# Editing a nanobody against an Fe-S metabolism associated domain-containing protein

The starting design is a 118-residue nanobody that rests all three CDR loops on helices and loops of its target, an Fe-S metabolism associated domain-containing protein.

Target sequence: MNKWPNKIQEIIDEFSDALDQMERYEMLFEYAEEIDELDKSEWTNKTRVVGCQSEAHVLIEFGENGFHLRGSSDSQIIQGLMAITAIALEGLTPEEVTGFSPNFVSEMKVLETLTPNRANGFLNMFMRIQDDAREMLG

Starting nanobody: EVQLVESGGGLVQPGGSLTLSCAASGSISSIIAMAWYRQAPGKKRELVAGIPNNGDTKYMDSVKGRFTISRDNAKNSVYLQMNSLRAEDTAVYYCAAFPDSRRKGIYWGQGTLVTVSS

Predicted structure:
Amino acid sequence: MNKWPNKIQEIIDEFSDALDQMERYEMLFEYAEEIDELDKSEWTNKTRVVGCQSEAHVLIEFGENGFHLRGSSDSQIIQGLMAITAIALEGLTPEEVTGFSPNFVSEMKVLETLTPNRANGFLNMFMRIQDDAREMLG
Amino acid sequence: EVQLVESGGGLVQPGGSLTLSCAASGSISSIIAMAWYRQAPGKKRELVAGIPNNGDTKYMDSVKGRFTISRDNAKNSVYLQMNSLRAEDTAVYYCAAFPDSRRKGIYWGQGTLVTVSS
């Protein structure tokens, strides 16, 4: 039984089955092009992810169709992980987002290969998204 | 800005060995992988070996077992040990550095010539 929704489980399988870390980087870079991107003019202090050494910005919304993430980063790795996070959380409720584990990145065999700066940047981004969702519950 | 300086190329007989070196300087904290490429006259540049900051090294099939890529993080250097050299290994060898950046492209060294000939 999968502990992840099918859409993120398929991504986990794709990454974990890759031949080497160079392939995983190529896959991340491809995913980085798939996110609903924030234009540079939308990069403000309100969208900025604190605690990420890369420049990274997120904007979440909860509409009729649930969670949606717009974001951008000057890092290819962070942008790719942000895109995969957007896929994983798309359509979820605020409760589901706040309870969602970031461990899919570890199961992709990516998180442990990142430098501490990149790993911390991703985790801070993910916690920021959860914090924003938590405020919608409030 | 990353600067890459290759050295170690030269003339060597078939079956011989060479060690190529590439020293990196400048804003190297954003580099996630380094690699050696080569280009023979009239051919496309091709990946020879790659070494990510973390994770497995990668080799083109024709050099597996003969070439070894390695790095010395204290010296910000990457090396290519080339053994059992063949005439088809003759090429200009280029060091490359891959930034984790959506704006900056691959950094290239100037190249070092390896000639394998009797």
């Amino acid at each position: 039984m999968n502990k992840w929704p099918n859409k993120i489980q398929e991504i986990i399988d794709e990454f974990s089955d890759a031949l080497d870390q160079m392939e995983r980087y190529e896959m991340l870079f491809e995913y980085a092009e798939e996110i609903d991107e924030l234009d540079k003019s939308e990069w403000t202090n309100k969208t900025r992810v604190v605690g990420c050494q890369s420049e990274a910005h997120v904007l979440i919304e909860f509409g009729e169709n649930g969670f949606h993430l717009r974001g951008s980063s000057d890092s290819q790795i962070i942008q790719g992980l942000m895109a995969i996070t957007a896929i994983a959380l798309e359509g979820l409720t605020p409760e589901e987002v706040t309870g969602f584990s970031p461990n899919f990145v570890s199961e992709m065999k990516v998180l442990e290969t990142l430098t501490p700066n990149r790993a911390n940047g991703f985790l801070n981004m993910f916690m920021r998204i959860q914090d924003d969702a938590r405020e919608m519950l409030g | 800005e990353v600067q890459l300086v290759e050295s170690g190329g030269g003339l060597v007989q078939p079956g011989g060995s060479l060690t190529l070196s590439c020293a990196a300087s400048g804003s190297i904290s954003s580099i996630i992988a380094m690699a050696w490429y080569r280009q023979a006259p009239g051919k496309k540049r091709e990946l020879v070996a790659g070494i990510p900051n973390n994770g497995d090294t990668k080799y083109m099939d024709s050099v597996k077992g003969r070439f070894t890529i390695s790095r010395d993080n204290a010296k910000n250097s990457v090396y290519l040990q080339m053994n059992s050299l063949r005439a088809e290994d003759t090429a200009v060898y280029y060091c490359a550095a891959f930034p984790d950046s959506r704006r900056k492209g691959i950094y290239w060294g100037q190249g070092t010539l390896v000639t394998v000939s009797s």

Numbering runs sequentially along each chain, without an antibody scheme. CDR1 and CDR2 cover a hydrophobic patch formed by target Met22, Tyr25 and Ile77. In CDR3, Asp100 and Arg102 hold the target's Asp74 to Gln79 stretch and form salt bridges with its Arg118 and Glu37, respectively.

All structures here are computed, and the binding outcomes are predictions drawn from them, not measurements.

## Trial 1: p.Arg103Pro

Is the predicted effect of p.Arg103Pro on affinity enhancing, neutral or detrimental?

Prediction: Strongly enhancing.

In CDR3, Arg103 puts a positive charge near the target's positive Lys40. Proline only grazes target Glu33, and the nanobody shifts: its Tyr37 hydrogen-bonds to target Glu26, while its Ala33 and Leu47 meet target Tyr25 and Met22. Some CDR2 packing is lost. Relieved repulsion and a stiffer loop may both contribute, and the edit is carried forward.

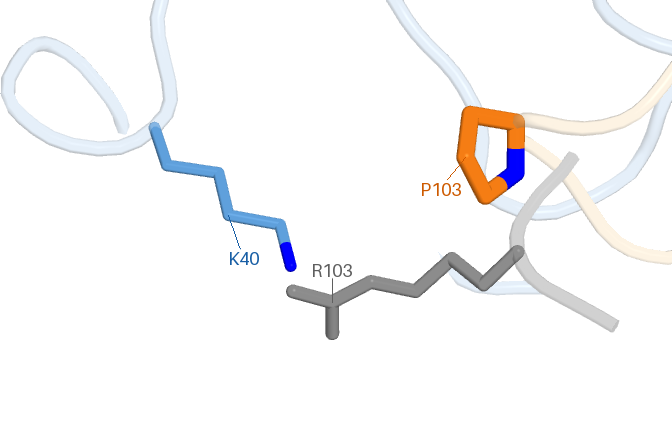
The p.Arg103Pro edit and target Lys40, with the old side chain gray, the new one orange and the target residue blue. Each close-up shows one of several predicted models, with close polar atoms joined by dashes; the description keeps to bonds found in a majority of the models.

## Trial 2: p.Gly105Pro

Which way does modelled affinity move with p.Gly105Pro?

Prediction: Downward.

Gly105 in CDR3 brushes target Phe29 and Gln76. Proline makes no lasting contact, and binder Pro99 loses its backbone hydrogen bond to that glutamine, although binder Arg102 gains a salt bridge with target Glu33. The loop may need glycine's backbone freedom.

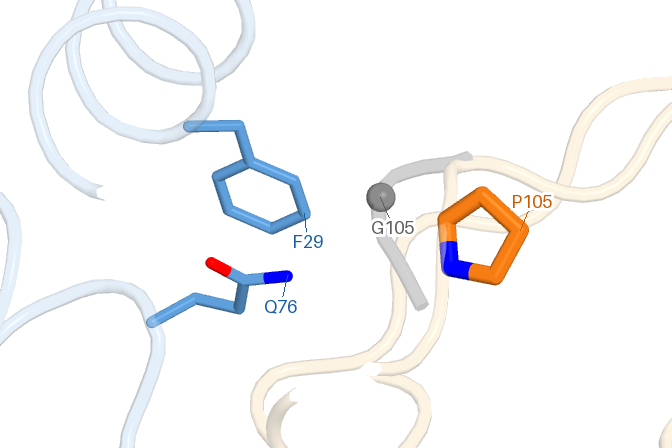
The p.Gly105Pro edit with target Phe29 and Gln76.

## Trial 3: p.Ile32Glu

Could p.Ile32Glu boost predicted binding?

Prediction: No, it likely reduces binding.

Ile32 in CDR1 lies against target Tyr25 and Ile77. Glutamate keeps both contacts and adds a salt bridge with target Arg118, but binder Arg102 loses contacts along target Asp74 to Gln76. The new ion pair probably cannot repay the cost of placing a charge among hydrophobic neighbours.

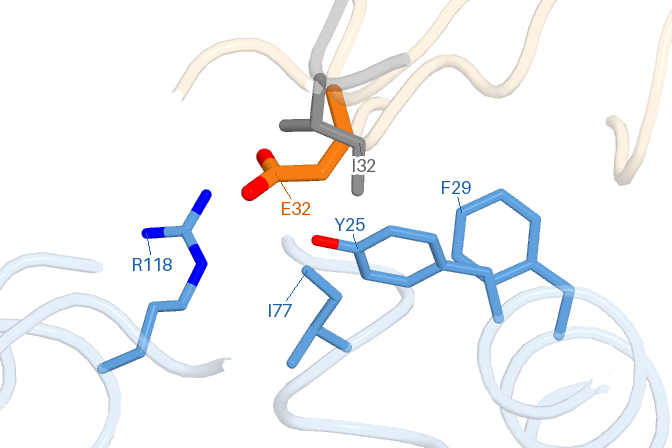
The p.Ile32Glu edit with target Tyr25, Phe29, Ile77 and Arg118.

## Trial 4: p.Gly105Ser

Would one expect the p.Gly105Ser variant to bind less well than the best design so far?

Prediction: Yes, much weaker binding is expected.

Glycine sits lightly against target Phe29 and Gln76, whereas with serine the nanobody cannot be placed reliably. Since proline also fares poorly, this CDR3 position may need a backbone shape or close fit that favors glycine.

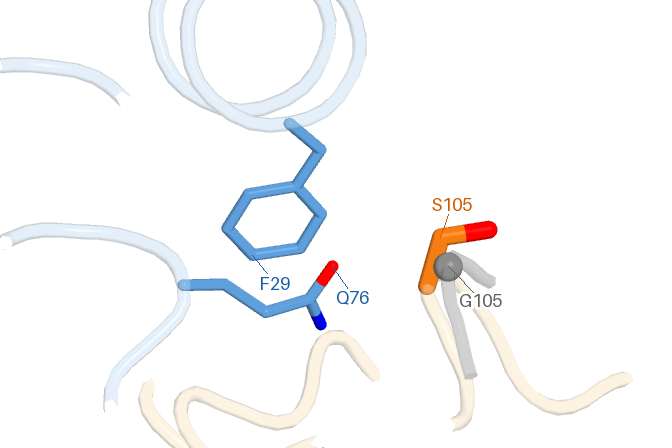
The p.Gly105Ser edit with target Phe29 and Gln76.

## Trial 5: p.Phe98Tyr

Does the p.Phe98Tyr variant bind less well in the model than the best design so far?

Prediction: Yes, less well.

Phe98 in CDR3 spans target Met22, Tyr25, Glu26 and Phe29. Tyrosine retains only the methionine, and binder Tyr37 loses its hydrogen bond to target Glu26. The added hydroxyl seems hard to accommodate on this largely hydrophobic helix face.

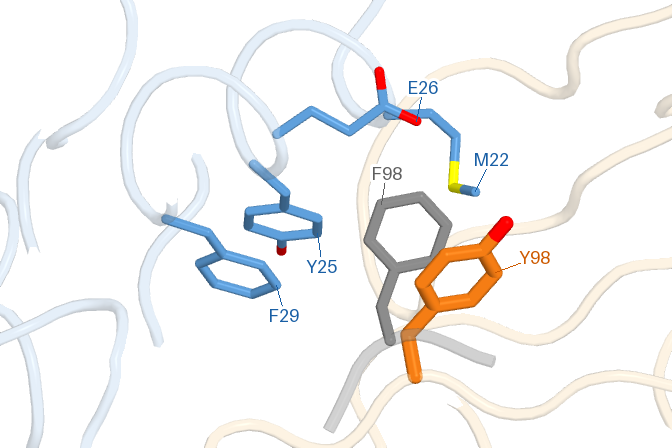
The p.Phe98Tyr edit with target Met22, Tyr25, Glu26 and Phe29.

## Trial 6: p.Ser101Gly

Is p.Ser101Gly enhancing, neutral or detrimental for computed affinity?

Prediction: Neutral.

Either residue at this CDR3 position merely skims target Asp74 and Gln76. Binder Lys104 gains a salt bridge with target Glu37 while binder Arg102 loses some contacts, so gains and losses may cancel. Serine stays.

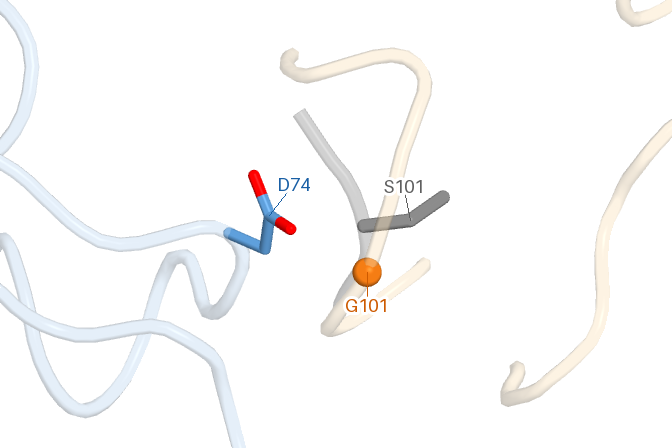
The p.Ser101Gly edit with target Asp74.

## Trial 7: p.Ile106Leu

In which direction does p.Ile106Leu move predicted affinity?

Prediction: Downward.

Both isomers rest on target Phe29 from CDR3, but with leucine, binder Arg102 loses its hydrogen bond to the target's Ser73 backbone and its packing on target Ser75. Different branching may nudge the loop, though the local contact does not explain the result.

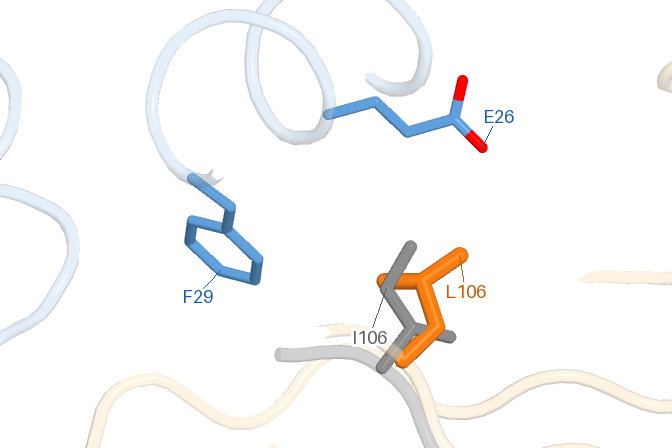
The p.Ile106Leu edit with target Glu26 and Phe29.

## Trial 8: p.Arg102Leu

Could p.Arg102Leu strengthen modelled binding?

Prediction: No, binding likely weakens.

Arg102 in CDR3 pairs with target Glu37, hydrogen-bonds to target Gln79 and the Ser73 backbone, and lies along the intervening stretch. Leucine keeps only the packing and backbone hydrogen bond with target Asp74. A shorter, uncharged side chain appears poorly suited to this polar, acidic site.

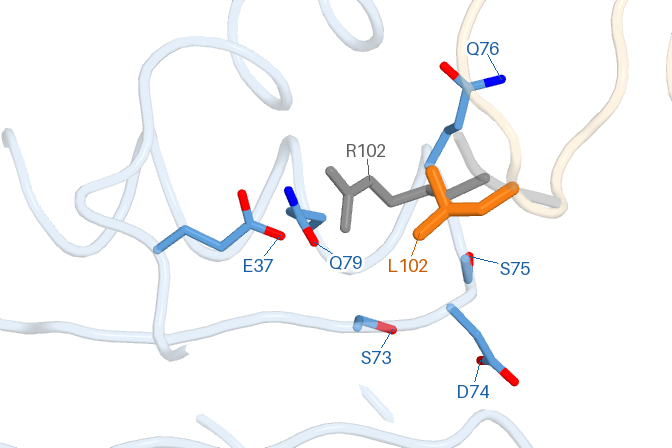
The p.Arg102Leu edit with target Glu37, Ser73, Asp74, Ser75, Gln76 and Gln79.

## Trial 9: p.Gly50Tyr

Would one anticipate weaker binding from p.Gly50Tyr than from the best design so far?

Prediction: Yes, far weaker binding is anticipated.

Gly50 in CDR2 just reaches target Met22. The tyrosine variant finds no dependable binding position, perhaps because its ring crowds the space where that methionine sits.

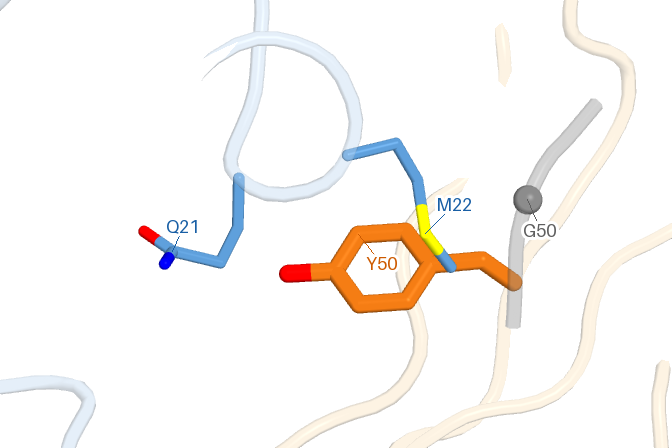
The p.Gly50Tyr edit with target Gln21 and Met22.

## Trial 10: p.Asp100Thr and p.Arg102Lys

Is the variant with p.Asp100Thr and p.Arg102Lys predicted to bind less well than the best design so far?

Prediction: Yes, far less well.

Binder Asp100 hydrogen-bonds to target Ser75 and the backbone of target Gln76 and Ile77, and pairs with target Arg118. Binder Arg102 holds the same stretch. With both replaced, no convincing complex emerges. Threonine lacks the charge and lysine offers fewer hydrogen bonds, but their effects cannot be separated.

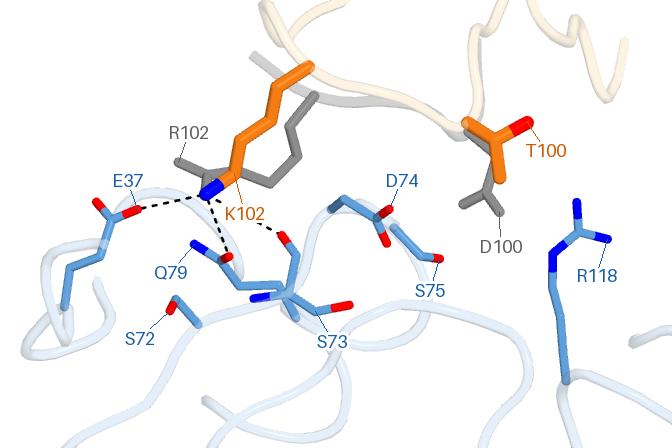
The p.Asp100Thr and p.Arg102Lys edits with target Glu37, Ser72, Ser73, Asp74, Ser75, Gln79 and Arg118.

## Trial 11: p.Gly50Trp and p.Pro99Arg

Together, are p.Gly50Trp and p.Pro99Arg enhancing, neutral or detrimental for predicted affinity?

Prediction: Detrimental.

Unlike glycine, tryptophan in CDR2 packs against target Met22 and Tyr25, but binder Ala33 loses both. In CDR3, arginine gives up proline's backbone hydrogen bond to target Gln76. A large ring can therefore fit at position 50, possibly by displacing CDR1, though either edit could account for the decline.

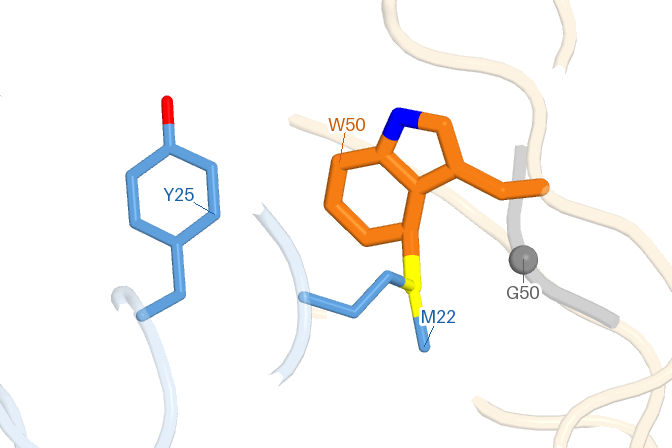
The p.Gly50Trp edit with target Met22 and Tyr25.

## Trial 12: p.Lys58Ser

Which way does computed affinity go with p.Lys58Ser?

Prediction: Upward.

Lys58 in CDR2 leans on target Asp20 without forming a salt bridge. Serine keeps the contact and adds a hydrogen bond, suggesting that a short donor better matches the distance to this loop. Although binder Pro99 loses its backbone bond to target Gln76, the edit is carried forward.

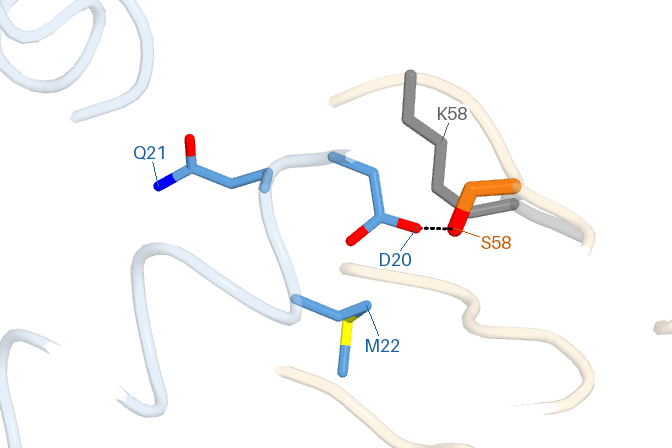
The p.Lys58Ser edit with target Asp20, Gln21 and Met22.

## Trial 13: p.Asp100His and p.Gly105Gln

Could p.Asp100His with p.Gly105Gln boost predicted binding?

Prediction: No, they likely reduce it sharply.

This CDR3 variant has no reliable placement on the target. Histidine cannot reproduce aspartate's salt bridge with target Arg118, and glutamine adds bulk where glycine skirted target Phe29 and Gln76. Either or both could be responsible.

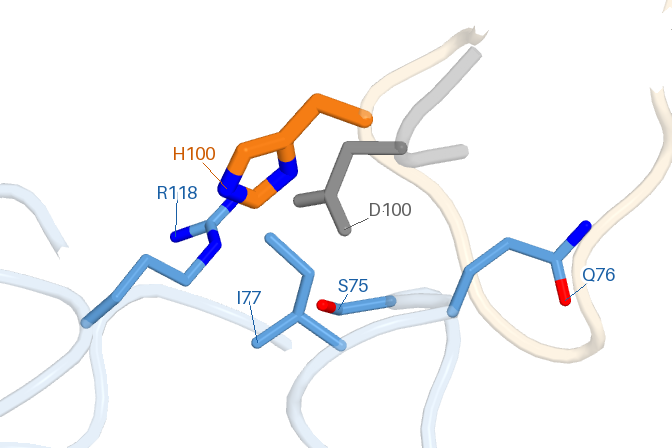
The p.Asp100His edit, with the variant laid onto the earlier design's pose, beside target Ser75, Gln76, Ile77 and Arg118.

## Trial 14: p.Phe98Trp

Would one expect p.Phe98Trp to weaken binding relative to the best design so far?

Prediction: Yes, weaker binding is expected.

Tryptophan keeps phenylalanine's contacts with target Met22, Tyr25 and Glu26 but loses target Phe29. As with tyrosine, the hydrogen bond from binder Tyr37 to target Glu26 disappears. The site seems sized for a plain phenyl ring.

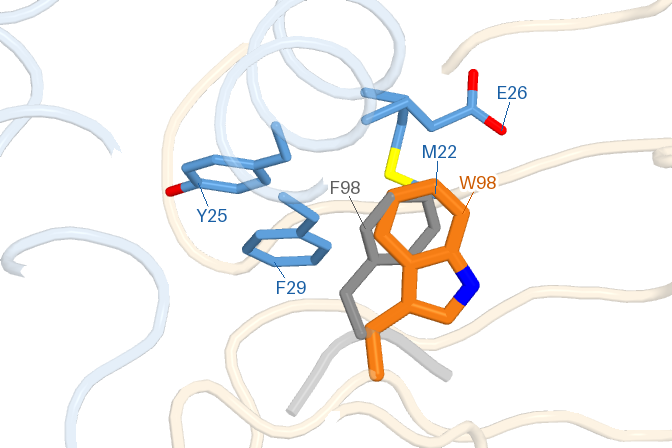
The p.Phe98Trp edit with target Met22, Tyr25, Glu26 and Phe29.

## Trial 15: p.Pro99Ser and p.Lys104Arg

Does the variant with p.Pro99Ser and p.Lys104Arg bind less well in the model than the best design so far?

Prediction: No, it binds better.

Ser99, like proline, only brushes target Phe29 and Gln76, and Arg104 loses lysine's backbone hydrogen bond to that glutamine. The gains lie elsewhere: binder Arg102 adds a salt bridge with target Glu33 and a hydrogen bond to target Gln76, while releasing target Ser73, and binder Ile32 reaches target Phe29. CDR3 may settle more favorably, although neither edit can be credited alone. Both are carried forward.

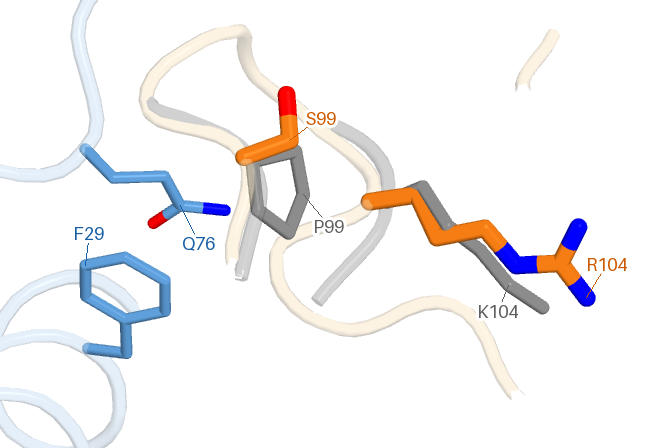
The p.Pro99Ser and p.Lys104Arg edits with target Phe29 and Gln76.

## Trial 16: p.Phe98Thr and p.Gly105Leu

Is the modelled effect of p.Phe98Thr with p.Gly105Leu enhancing, neutral or detrimental?

Prediction: Strongly detrimental.

In CDR3, threonine reduces phenylalanine's broad packing to a glancing touch on target Phe29, and leucine loses even glycine's light contacts. Binder Tyr37 and Ser58 also lose their hydrogen bonds to target Glu26 and Asp20. Both positions resisted single edits, so both plausibly contribute.

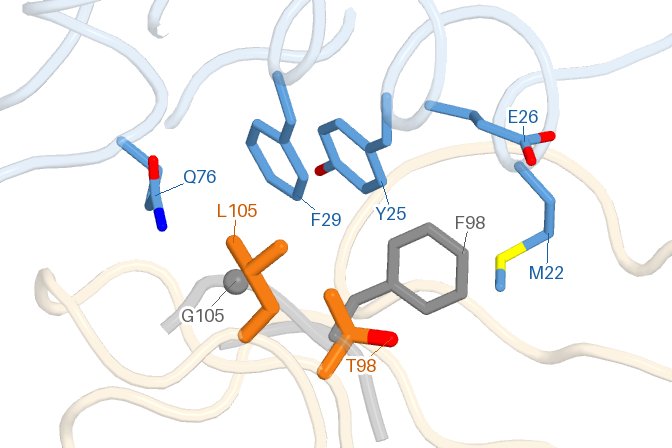
The p.Phe98Thr and p.Gly105Leu edits with target Met22, Tyr25, Glu26, Phe29 and Gln76.

## The resulting design

The best design overall carries p.Lys58Ser, p.Pro99Ser, p.Arg103Pro and p.Lys104Arg. It is predicted to bind far better than the start, with a confidently modelled interface.

Final nanobody: EVQLVESGGGLVQPGGSLTLSCAASGSISSIIAMAWYRQAPGKKRELVAGIPNNGDTSYMDSVKGRFTISRDNAKNSVYLQMNSLRAEDTAVYYCAAFSDSRPRGIYWGQGTLVTVSS

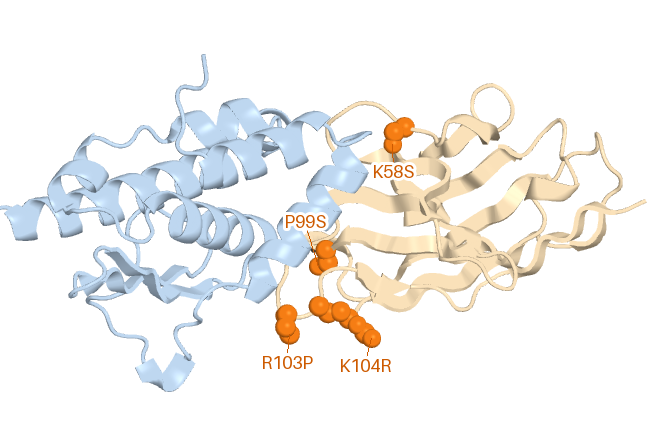
The final complex, with the target pale blue, the binder pale orange and side chains that differ from the start as orange spheres.

## What this target wants

The predictions favor closely fitted hydrophobic side chains over target Met22, Tyr25, Phe29 and Ile77. Binder Phe98 is central, supported by Ile32, Ala33, Leu47, Pro52 and Ile106. At the rim, binder Tyr37 and Ser58 supply hydrogen bonds to target Glu26 and Asp20.

On the polar side, they favor aspartate at binder position 100, facing target Ser75 and Arg118, and arginine at 102, reaching target Glu33 and Glu37. The surrounding loop does best with Pro103, Gly105, and Ser99 together with Arg104.

They argue against positive charge near target Lys40 and, on the binder, against an acid at 32, bulky rings at 50 or replacing Gly105. Even conservative swaps at 98 and 106 lower predicted affinity, so judge each edit by its effect on the whole interface.